# Reshaping a minibinder for dihydroneopterin aldolase

The target is dihydroneopterin aldolase from *Arenicella*.

Target sequence: MDLIYLNGLELKCTIGVWDWEQAIQQTLHADVQVGTNTSLPAKTDDLADAVDYHKMTVRLQEVAKAQNYALLETLAEKIADCVLTEFATDYVKIKLDKGAAVKGVRHVGVIIERKSAHR

Starting binder sequence: GRIDELIEEIGKNILAVLEKYERLEEVDRNELIRVMEETMEEHGVENKPESEQDEIYDRALERMGEAILAIIAERRSQ

Structure prediction before any mutation:
Amino acid sequence: MDLIYLNGLELKCTIGVWDWEQAIQQTLHADVQVGTNTSLPAKTDDLADAVDYHKMTVRLQEVAKAQNYALLETLAEKIADCVLTEFATDYVKIKLDKGAAVKGVRHVGVIIERKSAHR
Amino acid sequence: GRIDELIEEIGKNILAVLEKYERLEEVDRNELIRVMEETMEEHGVENKPESEQDEIYDRALERMGEAILAIIAERRSQ
């Protein structure tokens, strides 16, 4: 399985369990790995045969803004669902980095891996 | 102490940024973090023992949350 990836994708969102977090926005960084077969687009040189990472960037930024989130896990699941349902792939791995959000911890985040059973 | 005075200055600097925004949802936490870190740098925090740097950072984050809540409360009373 080949991978297409977006590293350091900036997601502007409202996220957190504290009242003050819900009153402002934050910029998270996402690393997204998408399962694909690069052989066909390498032969045809046609975007229609490849994962459209420009479109994916836009869609994931829209997902991040679509609602207020409490948990990183919830946002990560929404991102995974978007990738698996809209981008013709059966594999995604996502790392979300919230930075310094916890006392004594300079970076907090979540990593999830999701696979579609019917691809 | 000196740490308390630094934390108060950080709070003042964060409040000054927050007051520029009519709508708090347009404020980005990352901008507030940059202001906090710039103030700490101006006071030579990187030259202190690591445990003291960690304490200052943690208290500054707490002070940032307090500043945001203070602005929310003030605007609700208007």

Every structure and every change in binding described here is a computed prediction, not a measurement.

## 1. E25→P

What does proline do in the binder's loop, through E25→P? It is predicted to be helpful, and this variant becomes the parent sequence for further replacements.

The glutamate made a backbone hydrogen bond with target A23, whereas proline rests against target I24 and pairs its backbone with target Q25. The binder shifts: its E26 gains a salt bridge to target K12, while its D28 loses contacts along target Q25 to T27. Proline restricts the backbone and may favor this new arrangement.

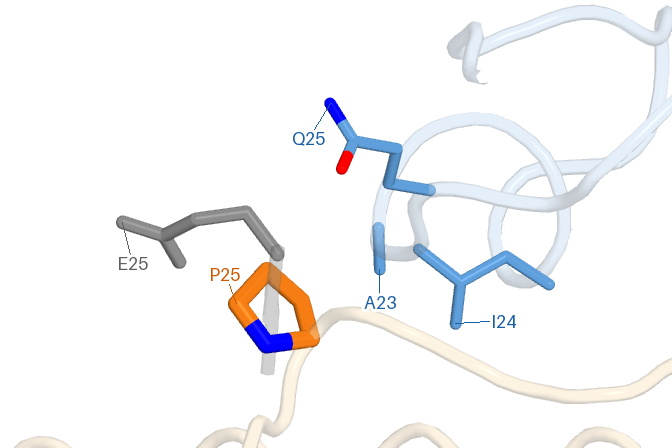
E25→P beside target A23, I24 and Q25, with the old side chain gray, the new one orange and target residues blue. The close-ups each come from a single predicted structure, whose polar contacts are dashed; the text goes by what most predictions agree on, which may be fewer bonds.

## 2. V27→L and R29→N

What follows from V27→L in the loop and R29→N in helix 2? The pair is predicted to be very harmful, so the parent sequence stays.

Binder V27 lay against target I24 and bonded to the backbone of target Q25. Binder R29 touched target W20 and A101 and formed a salt bridge with target E21. Asparagine lacks that reach and charge, but the variant cannot be placed reliably on the target, and either replacement could be responsible.

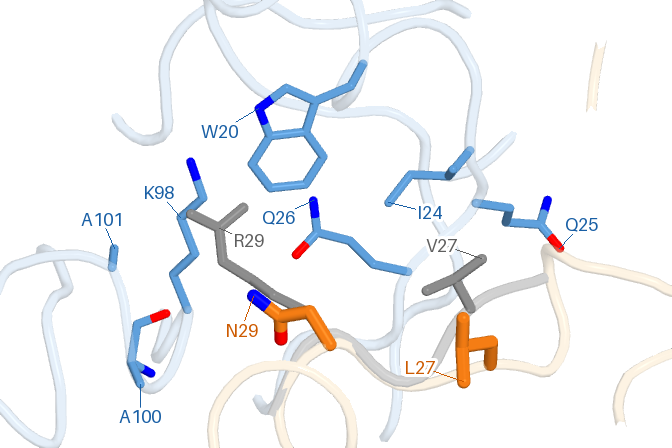
R29→N and V27→L, laid onto the earlier pose, near target W20, I24, Q25 and A101.

## 3. I33→M and Y57→W

How does the binder fare with I33→M in helix 2 and Y57→W in helix 3? Together they are predicted to be helpful, and both join the parent sequence.

Methionine meets target A100 as isoleucine did. Tyrosine leaned on target K103, and tryptophan extends to target V102 as well. The larger ring plausibly covers this target loop better, although its contribution cannot be separated from methionine's.

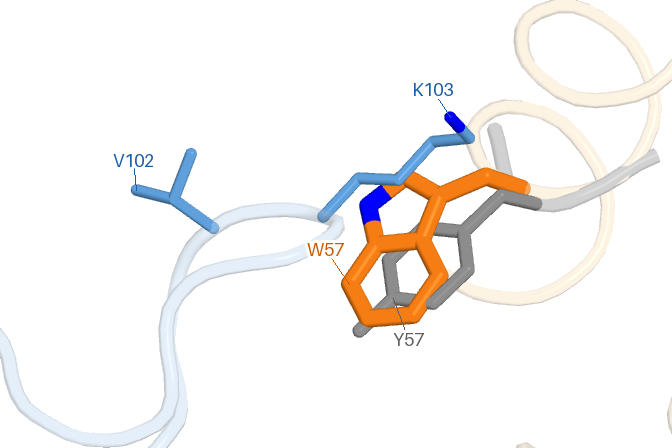
Y57→W with target V102 and K103.

## 4. L61→F, M64→F and I72→F

What if helix 3 takes L61→F, M64→F and I72→F? This set is predicted to be strongly harmful and is dropped.

In the parent sequence, M64 sits against target W20, L61 grazes the same ring, and I72 just reaches target A23. No dependable complex emerges for the variant. Rigid phenyl rings may crowd a region that aliphatic chains can fit, but there are no new contacts to confirm it.

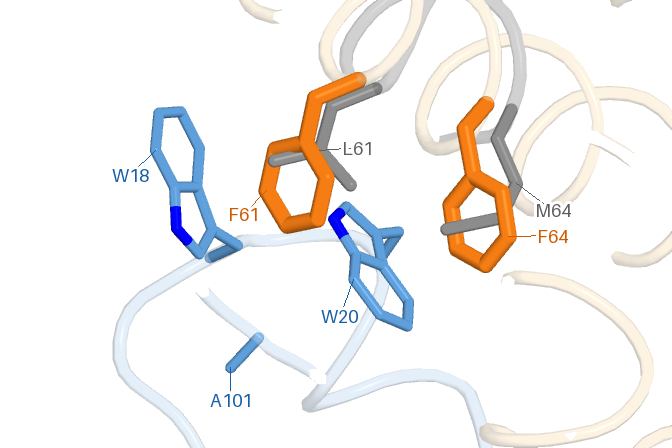
L61→F and M64→F near target W18, W20 and A101.

## 5. E26→D, L61→M and I68→V

And what of E26→D in the loop, with L61→M and I68→V in helix 3? The combination is predicted to be helpful, and all three are carried forward.

Methionine settles against target W20, which leucine only grazed, and valine keeps isoleucine's contact with that ring. The shorter aspartate gives up the salt bridge to target K12. Meanwhile, binder D28 regains contacts along target Q25 to T27, and binder P25 loses its backbone bond. Flexible methionine may fit the tryptophan better, though the loop's rearrangement could matter as much.

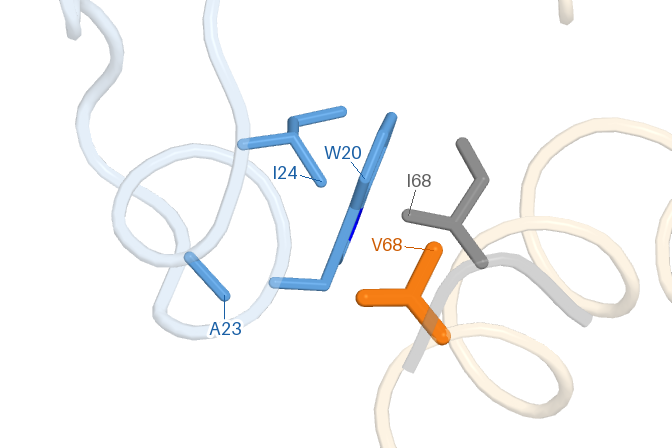
I68→V with target W20, A23 and I24.

## 6. L24→V, P25→A and M33→I

What comes of L24→V and P25→A in the loop, plus M33→I in helix 2? They are predicted to be harmless but bring no gain, so they are not kept.

Before and after, the loop positions only skim the target around A23 and I24, and binder position 33 only skims target A100. Such marginal contact may explain the tolerance, despite some contact changes elsewhere. Proline appears dispensable in this setting.

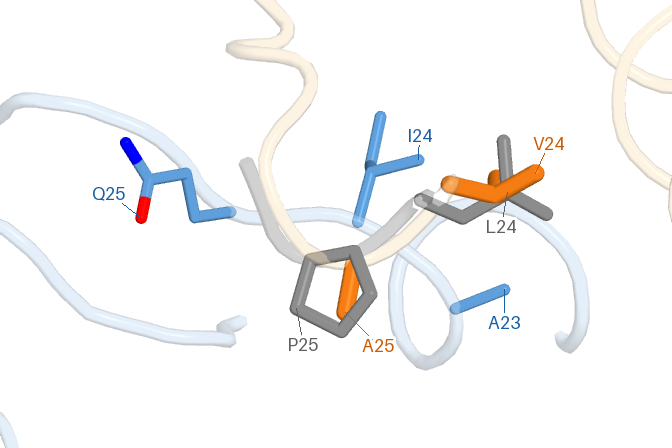
P25→A and L24→V beside target A23, I24 and Q25.

## 7. V27→T, M64→L and V68→M

Where do V27→T in the loop and M64→L and V68→M in helix 3 lead? They are predicted to be very harmful, and the parent sequence stands.

Binder V27 contacted target I24, while binder M64 and V68 lay against target W20. The variant's placement is too uncertain to read. Threonine may bring an unwelcome hydroxyl to a nonpolar contact, or the reshaped helix may fit the tryptophan poorly.

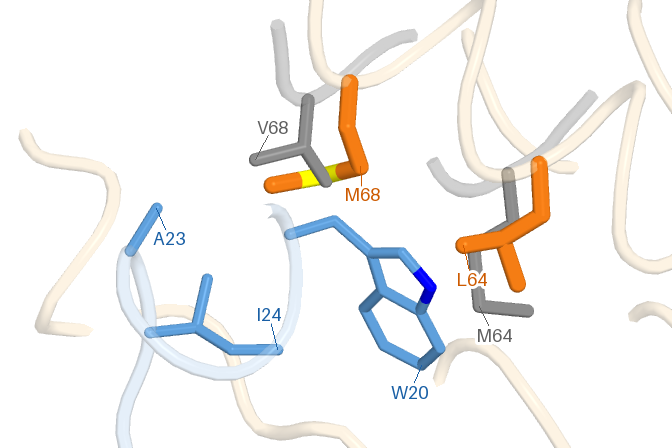
V68→M and M64→L near target W20, A23 and I24.

## 8. R29→G

What happens when R29→G removes a side chain from helix 2? On its own, this replacement is predicted to be severely harmful and is discarded.

Glycine keeps the backbone bond to target Q25 but loses arginine's packing against target W20, I24 and Q26 and its salt bridge to target E21. Neighboring binder D28 loses packing too. The side chain therefore seems important, and glycine's flexibility may also loosen the helix.

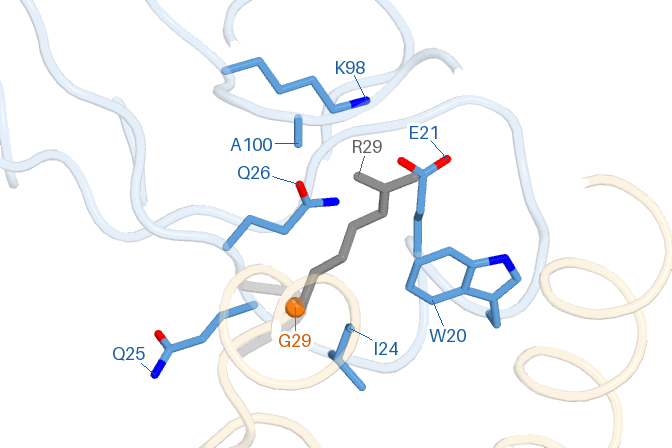
R29→G among target W20, E21, I24, Q25 and Q26.

## 9. R29→Y and A67→T

How about R29→Y in helix 2 alongside A67→T in helix 3? The two are predicted to be very harmful together, and neither is retained.

Tyrosine preserves contact with target W20, I24 and Q26, but cannot form the salt bridge to target E21. Binder N30 also loses its hydrogen bond to target Q26. Binder position 67 has no lasting target contact in either form. The missing charge is a reasonable suspect, though this round does not isolate it.

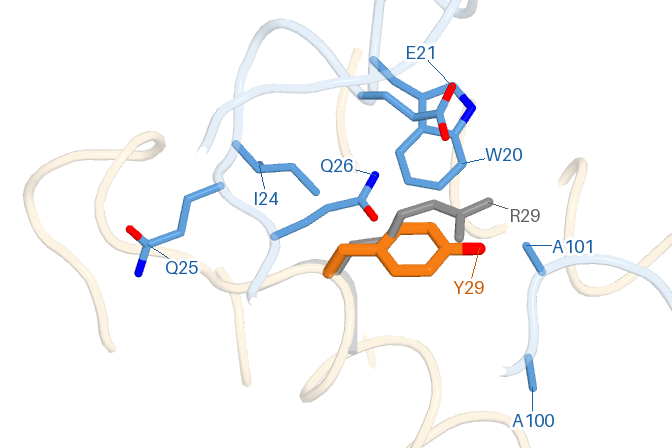
R29→Y with target W20, E21, I24 and Q26.

## 10. L24→S, D28→N and E37→W

What is the effect of L24→S and D28→N in the loop, with E37→W in helix 2? This trio is predicted to be highly harmful, leaving the parent sequence unchanged.

Binder D28 lay along target Q25 to T27 and hydrogen-bonded to target T27. Asparagine holds no steady contact there, and serine loses leucine's light touch. Tryptophan reaches target A100, V105 and R106, far more than glutamate did, but that added surface apparently cannot offset the loop's losses.

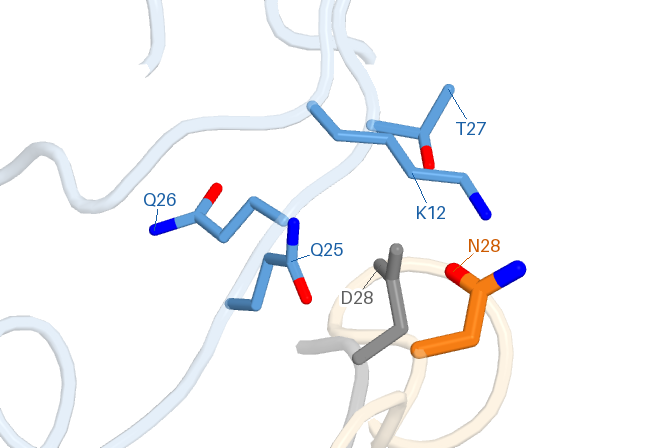
D28→N near target K12, Q25, Q26 and T27.

## 11. P25→A and D28→E

How does the loop respond to P25→A with D28→E? The pairing is predicted to be very harmful and is set aside.

Alanine gains a hydrogen bond from its backbone to target Q25. Glutamate still bonds to target T27 but no longer nestles against target Q26 and T27, and binder N30 loses its hydrogen bonds to both. Since P25→A was tolerated among the replacements of round 6, suspicion falls on glutamate's extra length.

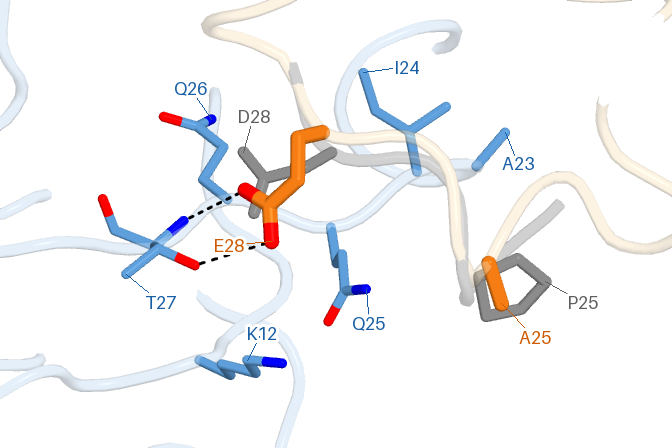
D28→E and P25→A beside target I24, Q25, Q26 and T27.

## 12. D26→P and G65→K

What do D26→P in the loop and G65→K in helix 3 bring? They are predicted to be strongly harmful, so the parent sequence remains.

Proline, like aspartate, only brushes target Q25. Lysine makes fuller contact with target W20 than glycine did, yet binder R29 loses its salt bridge to target E21 and binder D28 loses some packing. A bulky positive residue may displace the arginine, or proline may distort the loop.

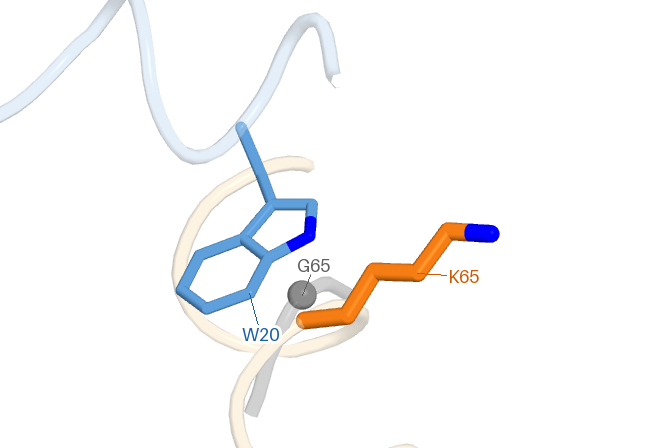
G65→K beside target W20.

## 13. R29→Y

What does R29→Y in helix 2 do by itself? It is predicted to be harmful, though less so than the pair in round 9, and is not adopted.

Tyrosine again covers target W20, I24 and Q26, and here adds a hydrogen bond to the backbone of target A100. The salt bridge to target E21 is gone. Tyrosine costs less than glycine, which suggests that both bulk and charge count. The comparison with round 9 also implies a cost for A67→T that the contacts do not explain.

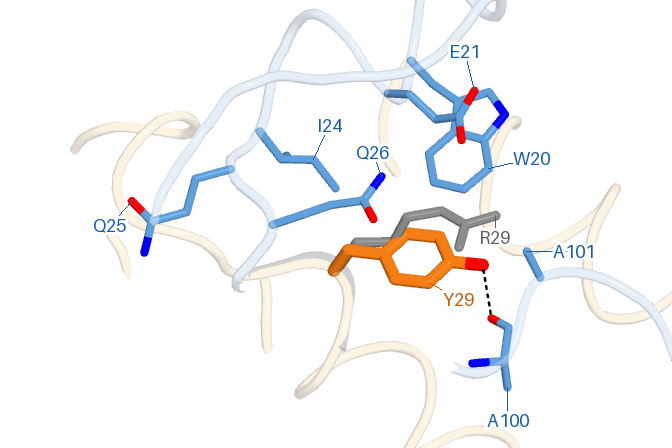
R29→Y among target W20, E21, I24, Q26 and A100.

## 14. R29→W and W57→F

What results from R29→W in helix 2 with W57→F in helix 3? These replacements are predicted to be very harmful and go no further.

Binder R29 engaged target W20 and E21, among others, while binder W57 covered target A101 to K103. No trustworthy arrangement is found for the variant. Losing the charge would fit the earlier rounds, but the smaller ring at binder position 57 may contribute.

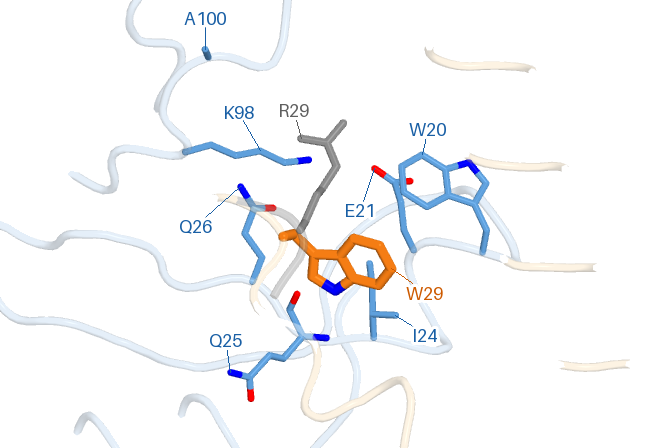
R29→W, laid onto the earlier pose, near target W20, E21, I24 and Q26.

## 15. E50→N and G65→S

How do E50→N and G65→S, both in helix 3, turn out? Jointly they are predicted to be highly harmful, and the parent sequence is kept.

Neutral asparagine loses glutamate's salt bridge to target K103. Serine lightly touches target W18, D19 and W20, where glycine grazed only W20. Binder V27 also loses its backbone bond to target Q25. Either the lost charge or added bulk near the tryptophan could unsettle the fit.

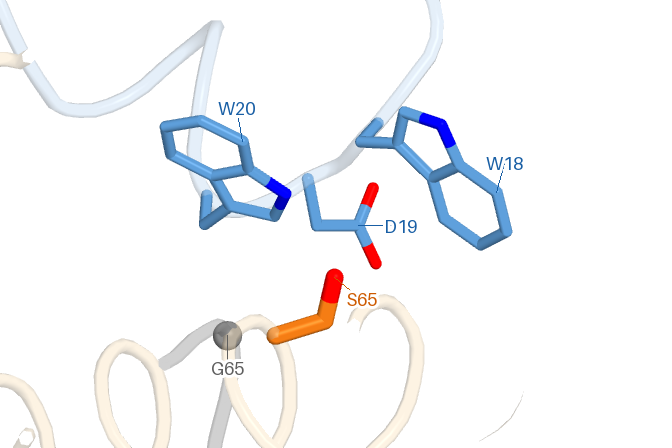
G65→S with target W18, D19 and W20.

## 16. E41→R

What does reversing a charge in helix 2, through E41→R, change? It is predicted to be harmless, with no real benefit, and the parent sequence stays.

Neither side chain keeps up any contact with the target, which probably explains the indifference. Binder M33 gains fuller contact with target A100, to no evident effect.

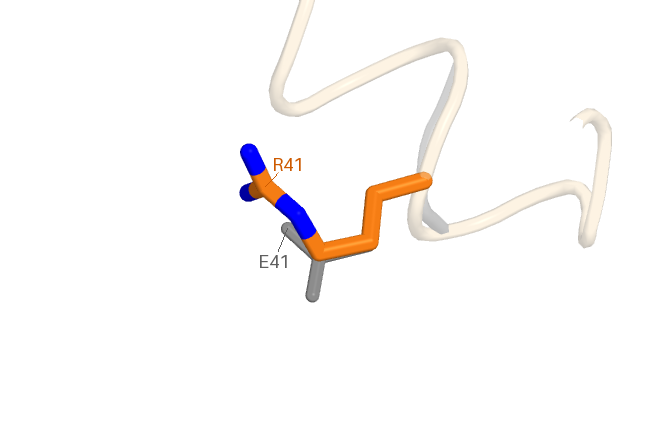
E41→R, with no target residue close enough to be drawn.

## What this target wants from a binder

The best design comes from round 5 and carries E25→P, E26→D, I33→M, Y57→W, L61→M and I68→V. It is predicted to bind far better than the starting binder, and its interface is modelled with confidence.

Final binder sequence: GRIDELIEEIGKNILAVLEKYERLPDVDRNELMRVMEETMEEHGVENKPESEQDEIWDRAMERMGEAVLAIIAERRSQ

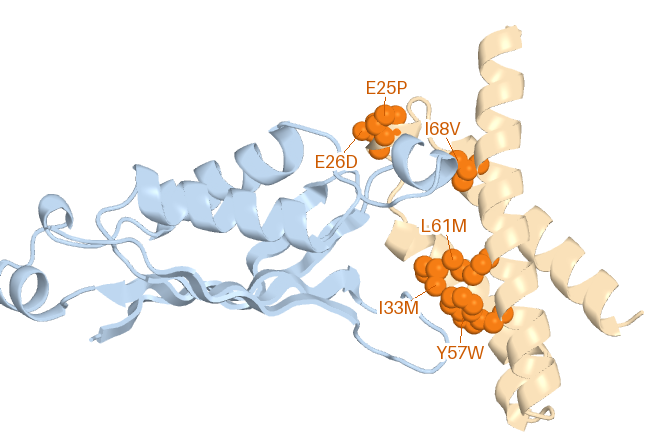
The whole final complex, with the target pale blue, the binder pale orange and side chains that differ from the start as orange spheres.

The predictions favor a close fit of binder positions 27 to 30 along target I24 to T27. That means nonpolar valine at 27, short, acidic aspartate at 28 and hydrogen-bonding asparagine at 30. At 29 they favor arginine, whose long chain lies against target W20 while its charge meets target E21.

Around target W20, they favor aliphatic side chains on helix 3: binder M61, M64, V68 and L69, with I72 beside target A23. At the target's A101 to K103 loop, the preferred design offers a broad ring, W57, and the acids E50 and D54 to pair with the lysine.

The predictions argue most directly against replacing binder R29. With less certainty, because the replacements came in groups, they also disfavor altering binder V27, D28 or E50, enlarging G65, or loading helix 3 with phenylalanines. Binder positions 24, 25, 33 and 41 appear to leave more room for variation.